Mutating an antibody Fv against a Pseudomonas PilZ domain protein

The target is a PilZ domain-containing protein from Pseudomonas, whose residues appear without a prefix: MSEHRKSFRIKITHDSFGECLGETRNLSPTGVYVQHPRLASLPKGAVVYGQVQDLPTGAPRVRMEVVTVDAEGIGLRYL

The starting antibody Fv has heavy (H:) and light (L:) chains, each numbered sequentially: VH: QVQLVQSGAEVKKPGASVKVSCKAFGYTSTHSAIHWVRQAPGQGLEWVGWINTKNGNTNYAQKFQGRVTMTRDTSISTAYMELSRLRSDDTAVYYCARDNTLTQSLEIWGQGTMVTVSS VL: DIQMTQSPSSVSASVGDRVTIACRASESVSFFLNWYQQRPGKAPQLLIYAADNLQSGVPSRFSGSGSGTDFTLTINSLQPEDFATYYCQQNRKLPFTFGGGTKLEIK

Structure prediction before any mutation:
């Protein structure tokens, strides 16, 4: 079940809302799409921090840049 | 301790507008959103929309688009919902609720404002 | 819009009973599911957020479970103050729709 999961809970940090839980999609070595309507208010170029939740070993807090925005969420590239 | 206090009950005729206020007291979050949720007599809860209190951004449920406007005045910690072109099926208690910024769950609710629309 | 369906619409139970309430979404809402309690004449109060997290100050006899489309609220050892109406709400996609409610009555 969990070993084939394509999505994770991710905590996104930005000054406009503080912290927001979203759902990852298309996690890759270069970026990730994060789904939640709150995030759709961010402009392209905004810098956020993301930290994947639900990992037993923990995950690093990663600095990322918004590269796409749609009605459901944001596409992020790692910085 | 955070508390939301809403304006008093309103009686309106069809075609009129109503503006309900929601004032926050106590701890103030700079990042919270205020949601508006209504409940017709004997019925369930219906989400109307939300406003980000920091930047004023809004989203409304489609059935209210064009008739509802949500605003806020940060200087007095007050959010507003205005509903225009009222009709009898808009009769309901209108709640404001403050979310948790992390989860967007509705943690703190106002006491509700009864809006009655009758000819 | 995502339709949220609660069952049963009402239930009669006695103090001390275990009660379960179901909520089903018309499409996956992942973990974005909240539960609220509303006593007669009062505003709703948050019980459970993100499917299975107990809100601060809520008694431990309340618990949530599920993910995706099927969710359950469980009340262990029902107390007199638990007789109320319970609503689920999804907050994955706008508009953040509620279920129709489940009225819990004393019998």
């Amino acid at each position: 079940m969990s070993e084939h999961r394509k999505s994770f809970r991710i905590k996104i940090t930005h000054d406009s809302f503080g912290e927001c839980l979203g759902e990852t999609r298309n996690l890759s070595p270069t970026g990730v799409y994060v789904q939640h309507p709150r995030l759709a208010s961010l402009p392209k170029g905004a810098v956020v921090y993301g930290q994947v939740q639900d990992l037993p070993t923990g995950a690093p807090r990663v600095r990322m840049e918004v590269v796409t925005v749609d009605a459901e969420g944001i596409g992020l590239r790692y910085l | 301790q955070v508390q939301l206090v809403q304006s008093g009950a309103e009686v309106k005729k069809p075609g009129a507008s109503v503006k309900v206020s929601c004032k926050a007291f106590g701890y103030t979050s700079t990042h919270s959103a205020i949601h508006w949720v209504r409940q017709a007599p004997g019925q369930g809860l219906e989400w109307v929309g939300w406003i980000n209190t920091k930047n004023g951004n809004t989203n409304y449920a489609q059935k209210f688009q064009g008739r509802v406007t949500m605003t806020r005045d940060t200087s007095i910690s007050t959010a507003y919902m205005e509903l225009s072109r009222l009709r009898s099926d808009d009769t309901a208690v209108y709640y404001c609720a403050r979310d948790n910024t992390l989860t967007q769950s509705l943690e703190i609710w106002g006491q509700g404002t009864m809006v009655t629309v009758s000819s | 819009d995502i339709q949220m369906t609660q069952s049963p619409s009402s239930v009669s139970a006695s103090v001390g009973d275990r009660v379960t309430i179901a909520c089903r979404a018309s499409e996956s809402v992942s973990f974005f599911l909240n539960w609220y309690q509303q006593r007669p004449g009062k505003a709703p109060q948050l019980l459970i957020y993100a499917a299975d997290n107990l809100q601060s100050g809520v008694p431990s006899r309340f618990s949530g479970s599920g993910s995706g489309t099927d969710f359950t609220l469980t009340i262990n050892s029902l107390q007199p103050e638990d007789f109320a109406t319970y609503y689920c709400q999804q907050n994955r996609k706008l508009p953040f729709t509620f279920g129709g409610g489940t009225k819990l009555e004393i019998k």

All structures and binding outcomes here are predictions, untested by experiment.

1. L:R92L replaces a CDR-L3 arginine that forms a salt bridge with the target's Glu23. The variant is predicted to bind better than the starting design and becomes the running best. L:Leu92 rests against Gln35, and L:Phe32 gains contact with Leu21. Closer packing apparently outweighs the lost charge pair.

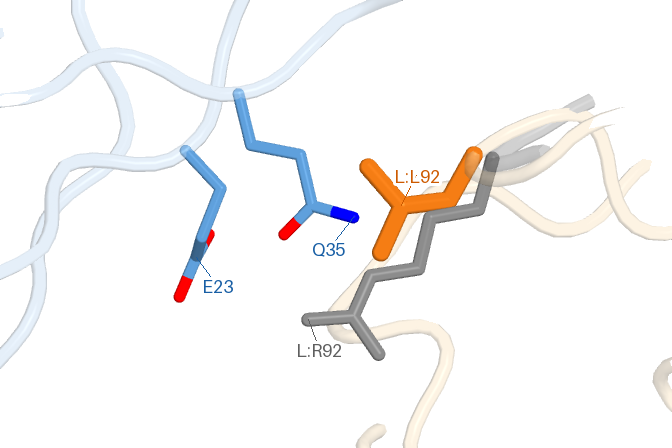
L:R92L with Glu23 and Gln35, showing the old side chain in gray, the new one in orange and target residues in blue. These views use one predicted model apiece and draw its polar contacts as dashes; the text counts only contacts that most of the models share.

2. L:A50Q lengthens a CDR-L2 alanine that has no consistent target contact. The change greatly increases predicted affinity and is carried forward. L:Gln50 hydrogen-bonds to Arg9 and lies against Leu21, while H:Thr101 gains hydrogen bonds to the Phe17 and Glu19 backbone and contact with Arg38. Glutamine probably spans a gap that alanine cannot.

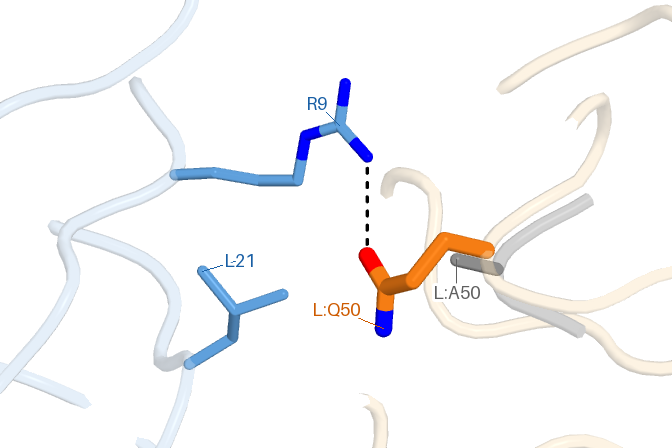
L:A50Q with the target's Arg9 and Leu21.

3. L:S30K swaps out a CDR-L1 serine that touches and hydrogen-bonds to Glu23. This makes for a far worse predicted binder, and serine stays. No reliable pose emerges, so contacts cannot explain why. Lysine complements glutamate in charge, but may be too long for this spot.

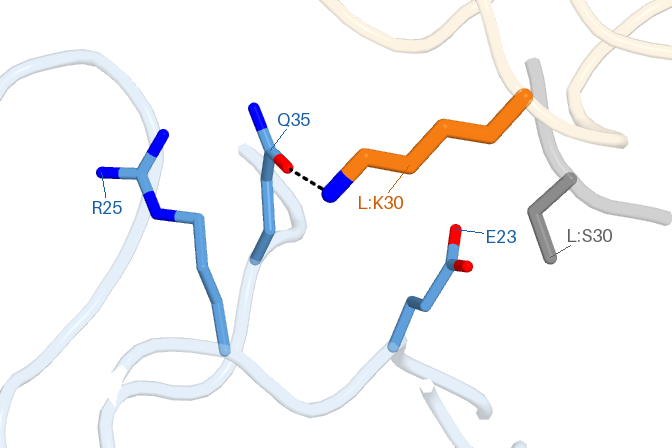
L:S30K with the target's Glu23, Arg25 and Gln35.

4. L:F96S removes a CDR-L3 ring that sits against Pro37. The variant is expected to bind far worse and is dropped. The complex cannot be modelled with confidence, but aromatic rings pair well with proline, and serine plausibly leaves a hollow.

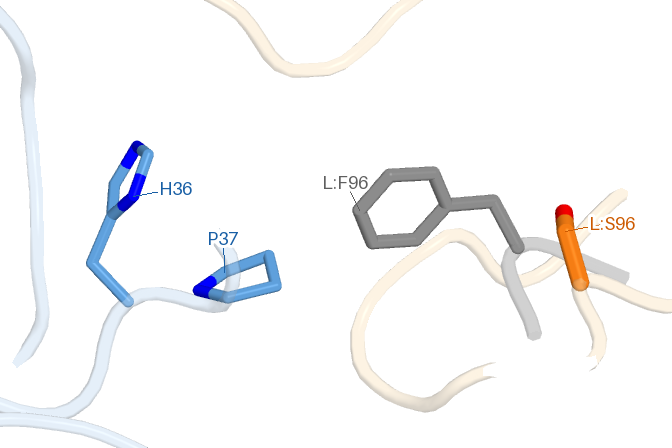
L:F96S with the target's His36 and Pro37.

5. L:L92S/L:K93T changes the leucine against Gln35 and the lysine salt-bridged to Glu72. Computed affinity falls, and the running best stands. L:Ser92 makes a backbone hydrogen bond to Gln35, while L:Thr93 only grazes Pro37. The cost could lie in lost packing, the lost salt bridge or both.

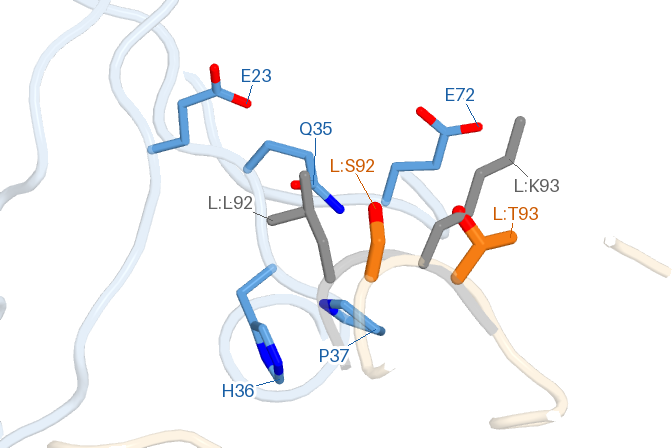
L:L92S/L:K93T with the target's Gln35, Pro37 and Glu72.

6. L:F32P/L:L92F alters the CDR-L1 ring covering Leu21, Gly22, Glu23 and His36, along with the leucine beside Gln35. The pair makes for a far worse binder in the prediction and is discarded. L:Phe92 still meets Gln35, but L:Pro32 has no lasting contact, and H:Leu102 loses its backbone hydrogen bonds to Glu19 and Leu21. The missing ring is a suspect, though this variant cannot separate the mutations.

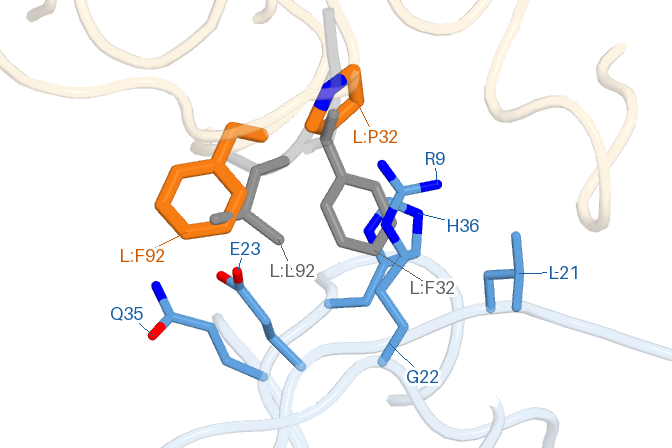
L:F32P/L:L92F with the target's Leu21, Gly22, Glu23, Gln35 and His36.

7. H:W50Q replaces the CDR-H2 tryptophan lying against Pro37 and Arg38 in a target helix. The variant is predicted to bind far worse, so tryptophan remains. The pose shifts, H:Gln50 merely brushes Thr57, and hydrogen bonds to the Asp15 and Phe17 backbone disappear. The broad indole likely helps set the antibody's orientation.

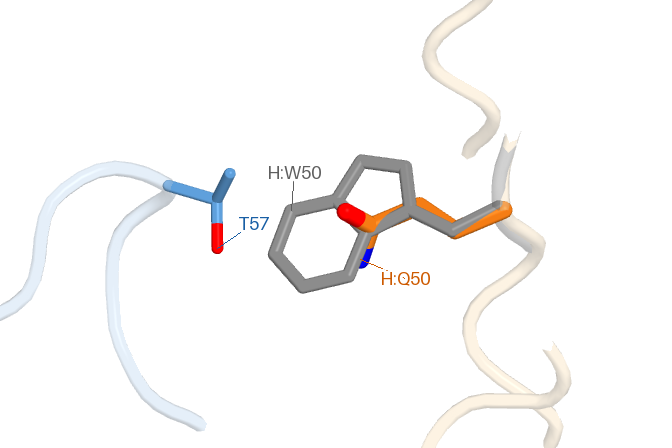
H:W50Q with the target's Thr57, the old binder overlaid on the new pose.

8. H:Q104F/L:N91S changes residues that hydrogen-bond to His36: a CDR-H3 glutamine that also leans on it, and a CDR-L3 asparagine making a backbone bond. Modelled affinity drops sharply, and neither mutation is kept. Without a dependable pose the cause stays open. Phenylalanine might crowd His36, or serine might unsettle its own loop.

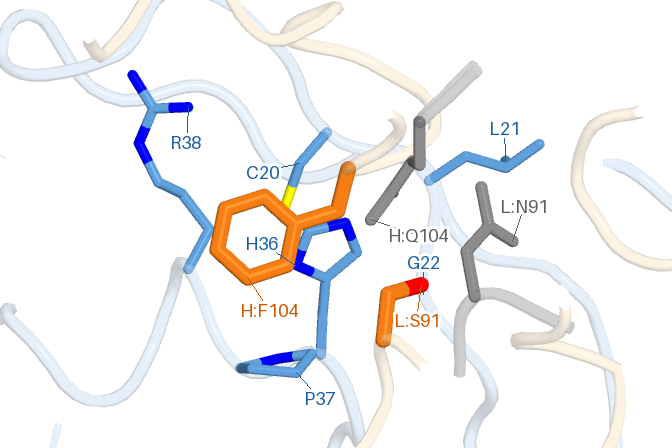
H:Q104F/L:N91S with the target's His36, Pro37 and Arg38.

9. L:F32L changes only the ring over Leu21, Gly22, Glu23 and His36. It yields a far worse predicted binder and is set aside. L:Leu32 finds no stable contact, and the heavy chain loses hydrogen bonds from H:Thr101 to Phe17 and H:Leu102 to Glu19. Hydrophobicity alone seems insufficient: the surface around a glycine probably suits phenylalanine's flat face and reach.

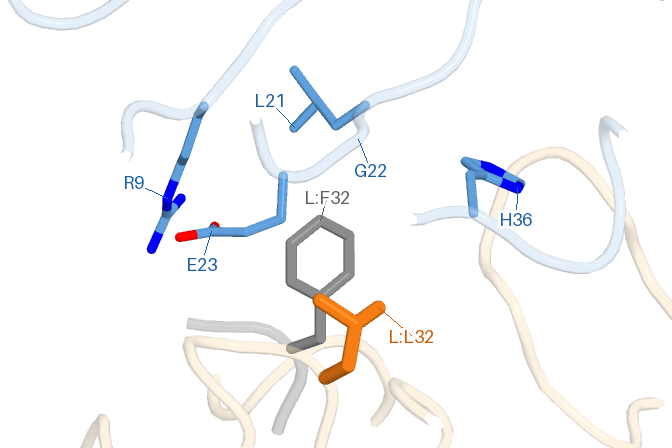
L:F32L with the target's Leu21, Gly22, Glu23 and His36.

10. H:L102H/L:F31I replaces a CDR-H3 leucine and a CDR-L1 phenylalanine that touches Arg9. The leucine nestles against Lys11, Glu19, Cys20 and Leu21, pairing backbone to backbone with Glu19 and Leu21. The variant is expected to bind worse and is not retained. L:Ile31 still reaches Arg9, whereas H:His102 only skims Glu19. That suggests a poor fit for histidine along the strand, although either mutation could contribute.

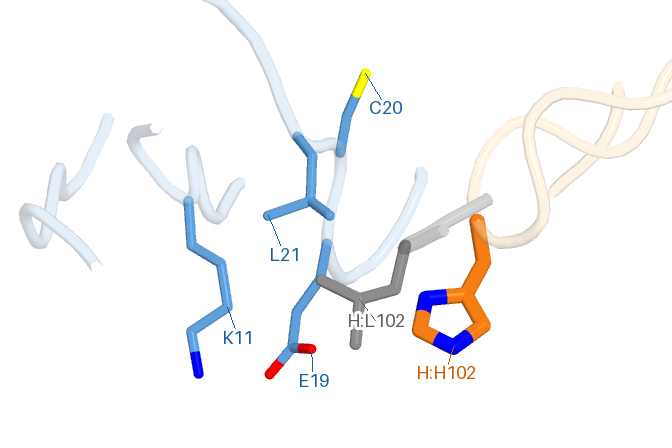
H:L102H with the target's Lys11, Glu19, Cys20 and Leu21.

11. H:L102D puts a negative charge in place of that same strand-pairing leucine. Predicted affinity decreases steeply, and leucine stays. H:Asp102 makes only glancing contact with Phe17 and Glu19, the backbone pairing goes, and H:Thr101 loses its hydrogen bonds to the strand. Aspartate is costly to bury and may be repelled by Glu19.

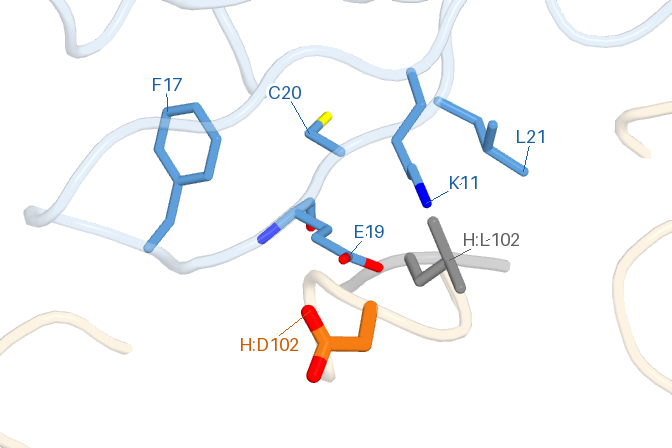
H:L102D with the target's Lys11, Phe17, Glu19, Cys20 and Leu21.

12. H:H31A trims a CDR-H1 histidine that touches Ser16 and Phe17 and hydrogen-bonds to the Asp15 and Phe17 backbone. The result is a binder of about equal computed strength, so the running best holds. H:Ala31 keeps just the Phe17 contact. The lost hydrogen bonds may be worth little because water can replace them.

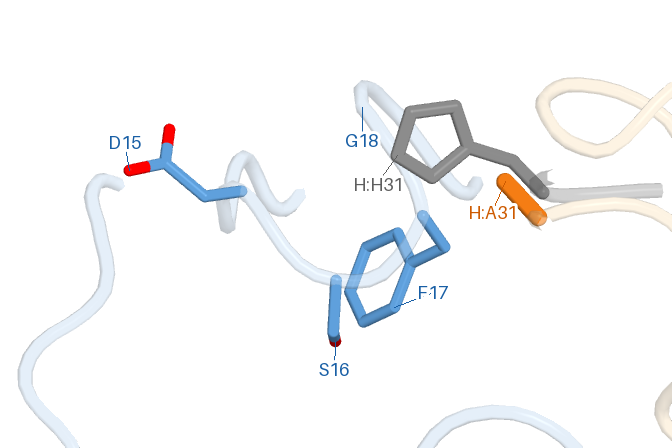
H:H31A with the target's Asp15, Ser16, Phe17 and Gly18.

13. H:H31F exchanges that histidine, beside Asp15 through Phe17, for a nonpolar ring. The variant is predicted to bind about equally well, and histidine is retained. H:Phe31 spreads across Asp15, Ser16, Phe17 and Gly18. With small and large replacements faring alike, this side chain appears to contribute little.

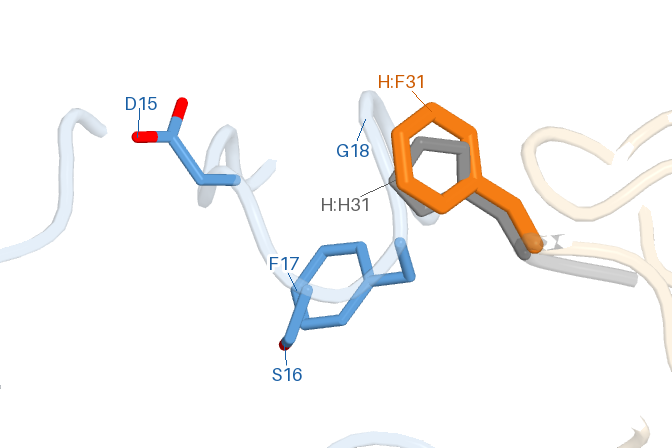
H:H31F with the target's Asp15, Ser16, Phe17 and Gly18.

14. H:W50F/L:F32H substitutes other rings for the tryptophan on Pro37 and Arg38 and the phenylalanine over Gly22 and its neighbors. Expected affinity falls a long way, and the pair is dropped. In a shifted pose, H:Phe50 keeps Arg38 but loses Pro37, while L:His32 trades its packing for a hydrogen bond to Glu23. Being aromatic is apparently not enough at one or both positions.

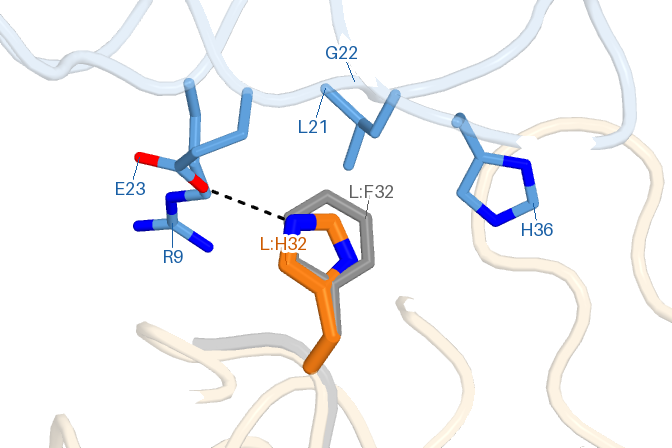
L:F32H with the target's Leu21, Gly22, Glu23 and His36.

15. H:L102I moves the side-chain branch of the leucine lying against Lys11 and Glu19 through Leu21. This gives an essentially unchanged binder by prediction, and the running best keeps leucine. H:Ile102 touches only Glu19, but H:Thr101 now meets Cys20 and pairs with the Leu21 backbone, and H:Gln104 also reaches Leu21. Neighbors seem able to compensate when the replacement is similarly sized and nonpolar.

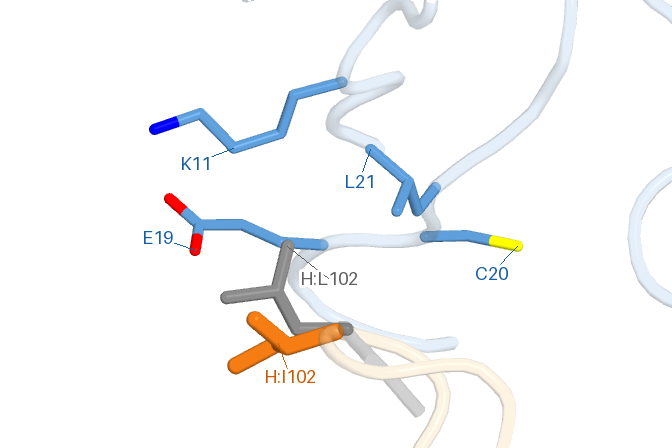
H:L102I with the target's Lys11, Glu19, Cys20 and Leu21.

16. H:N52L/H:Q104A changes a CDR-H2 asparagine with no regular target contact and the glutamine hydrogen-bonded to His36. Predicted affinity increases, making this the running best. H:Leu52 lightly touches Arg38 and Ser41, and H:Ala104 grazes His36 and Arg38. Elsewhere, H:Lys54 meets Ser16 and L:Lys93 settles against Glu72, while H:Thr101 loses its hydrogen bond to Glu19. These contacts do not clearly explain the gain, and neither mutation can take sole credit.

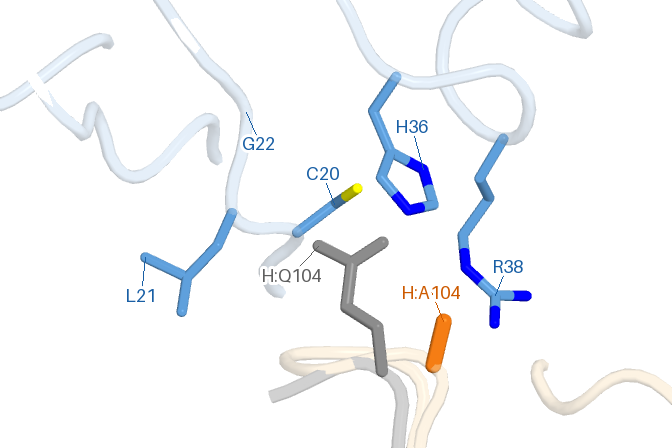
H:Q104A with the target's His36 and Arg38.

The best design overall carries H:N52L/H:Q104A/L:A50Q/L:R92L and is predicted to bind far better than the start, with a confidently modelled interface: VH: QVQLVQSGAEVKKPGASVKVSCKAFGYTSTHSAIHWVRQAPGQGLEWVGWILTKNGNTNYAQKFQGRVTMTRDTSISTAYMELSRLRSDDTAVYYCARDNTLTASLEIWGQGTMVTVSS VL: DIQMTQSPSSVSASVGDRVTIACRASESVSFFLNWYQQRPGKAPQLLIYQADNLQSGVPSRFSGSGSGTDFTLTINSLQPEDFATYYCQQNLKLPFTFGGGTKLEIK

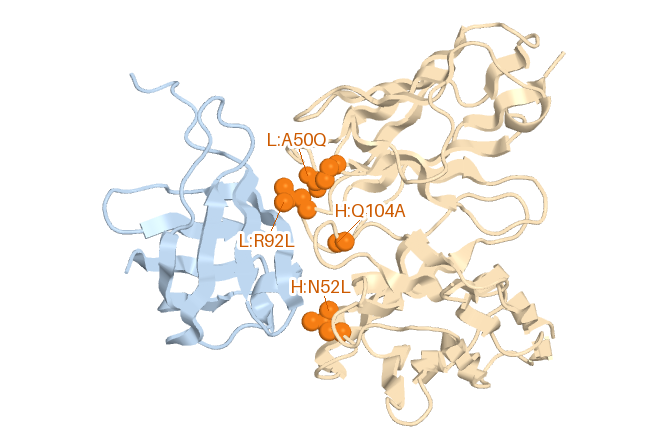
The final complex, with the target in pale blue, the binder in pale orange and mutated side chains as orange spheres.

For this target, the predictions favor well-shaped nonpolar side chains at the heart of the interface. That means phenylalanine at L:32 over Leu21, Gly22 and His36, tryptophan at H:50 and phenylalanine at L:96 against Pro37, and leucine or isoleucine at H:102, where CDR-H3 pairs with a target strand.

Around that core, they favor glutamine at L:50 reaching Arg9, leucine at L:92 against Gln35, and serine over lysine at L:30. The best design also retains salt bridges from H:Asp99 to Arg38 and L:Lys93 to Glu72, though neither is tested alone. Leucine at H:52 and alanine at H:104 are favored as a pair, while H:31 tolerates both small and aromatic residues.

The predictions argue against shrinking the central rings, putting aspartate or probably histidine at H:102, and assuming that an opposite charge beside Glu23 must help.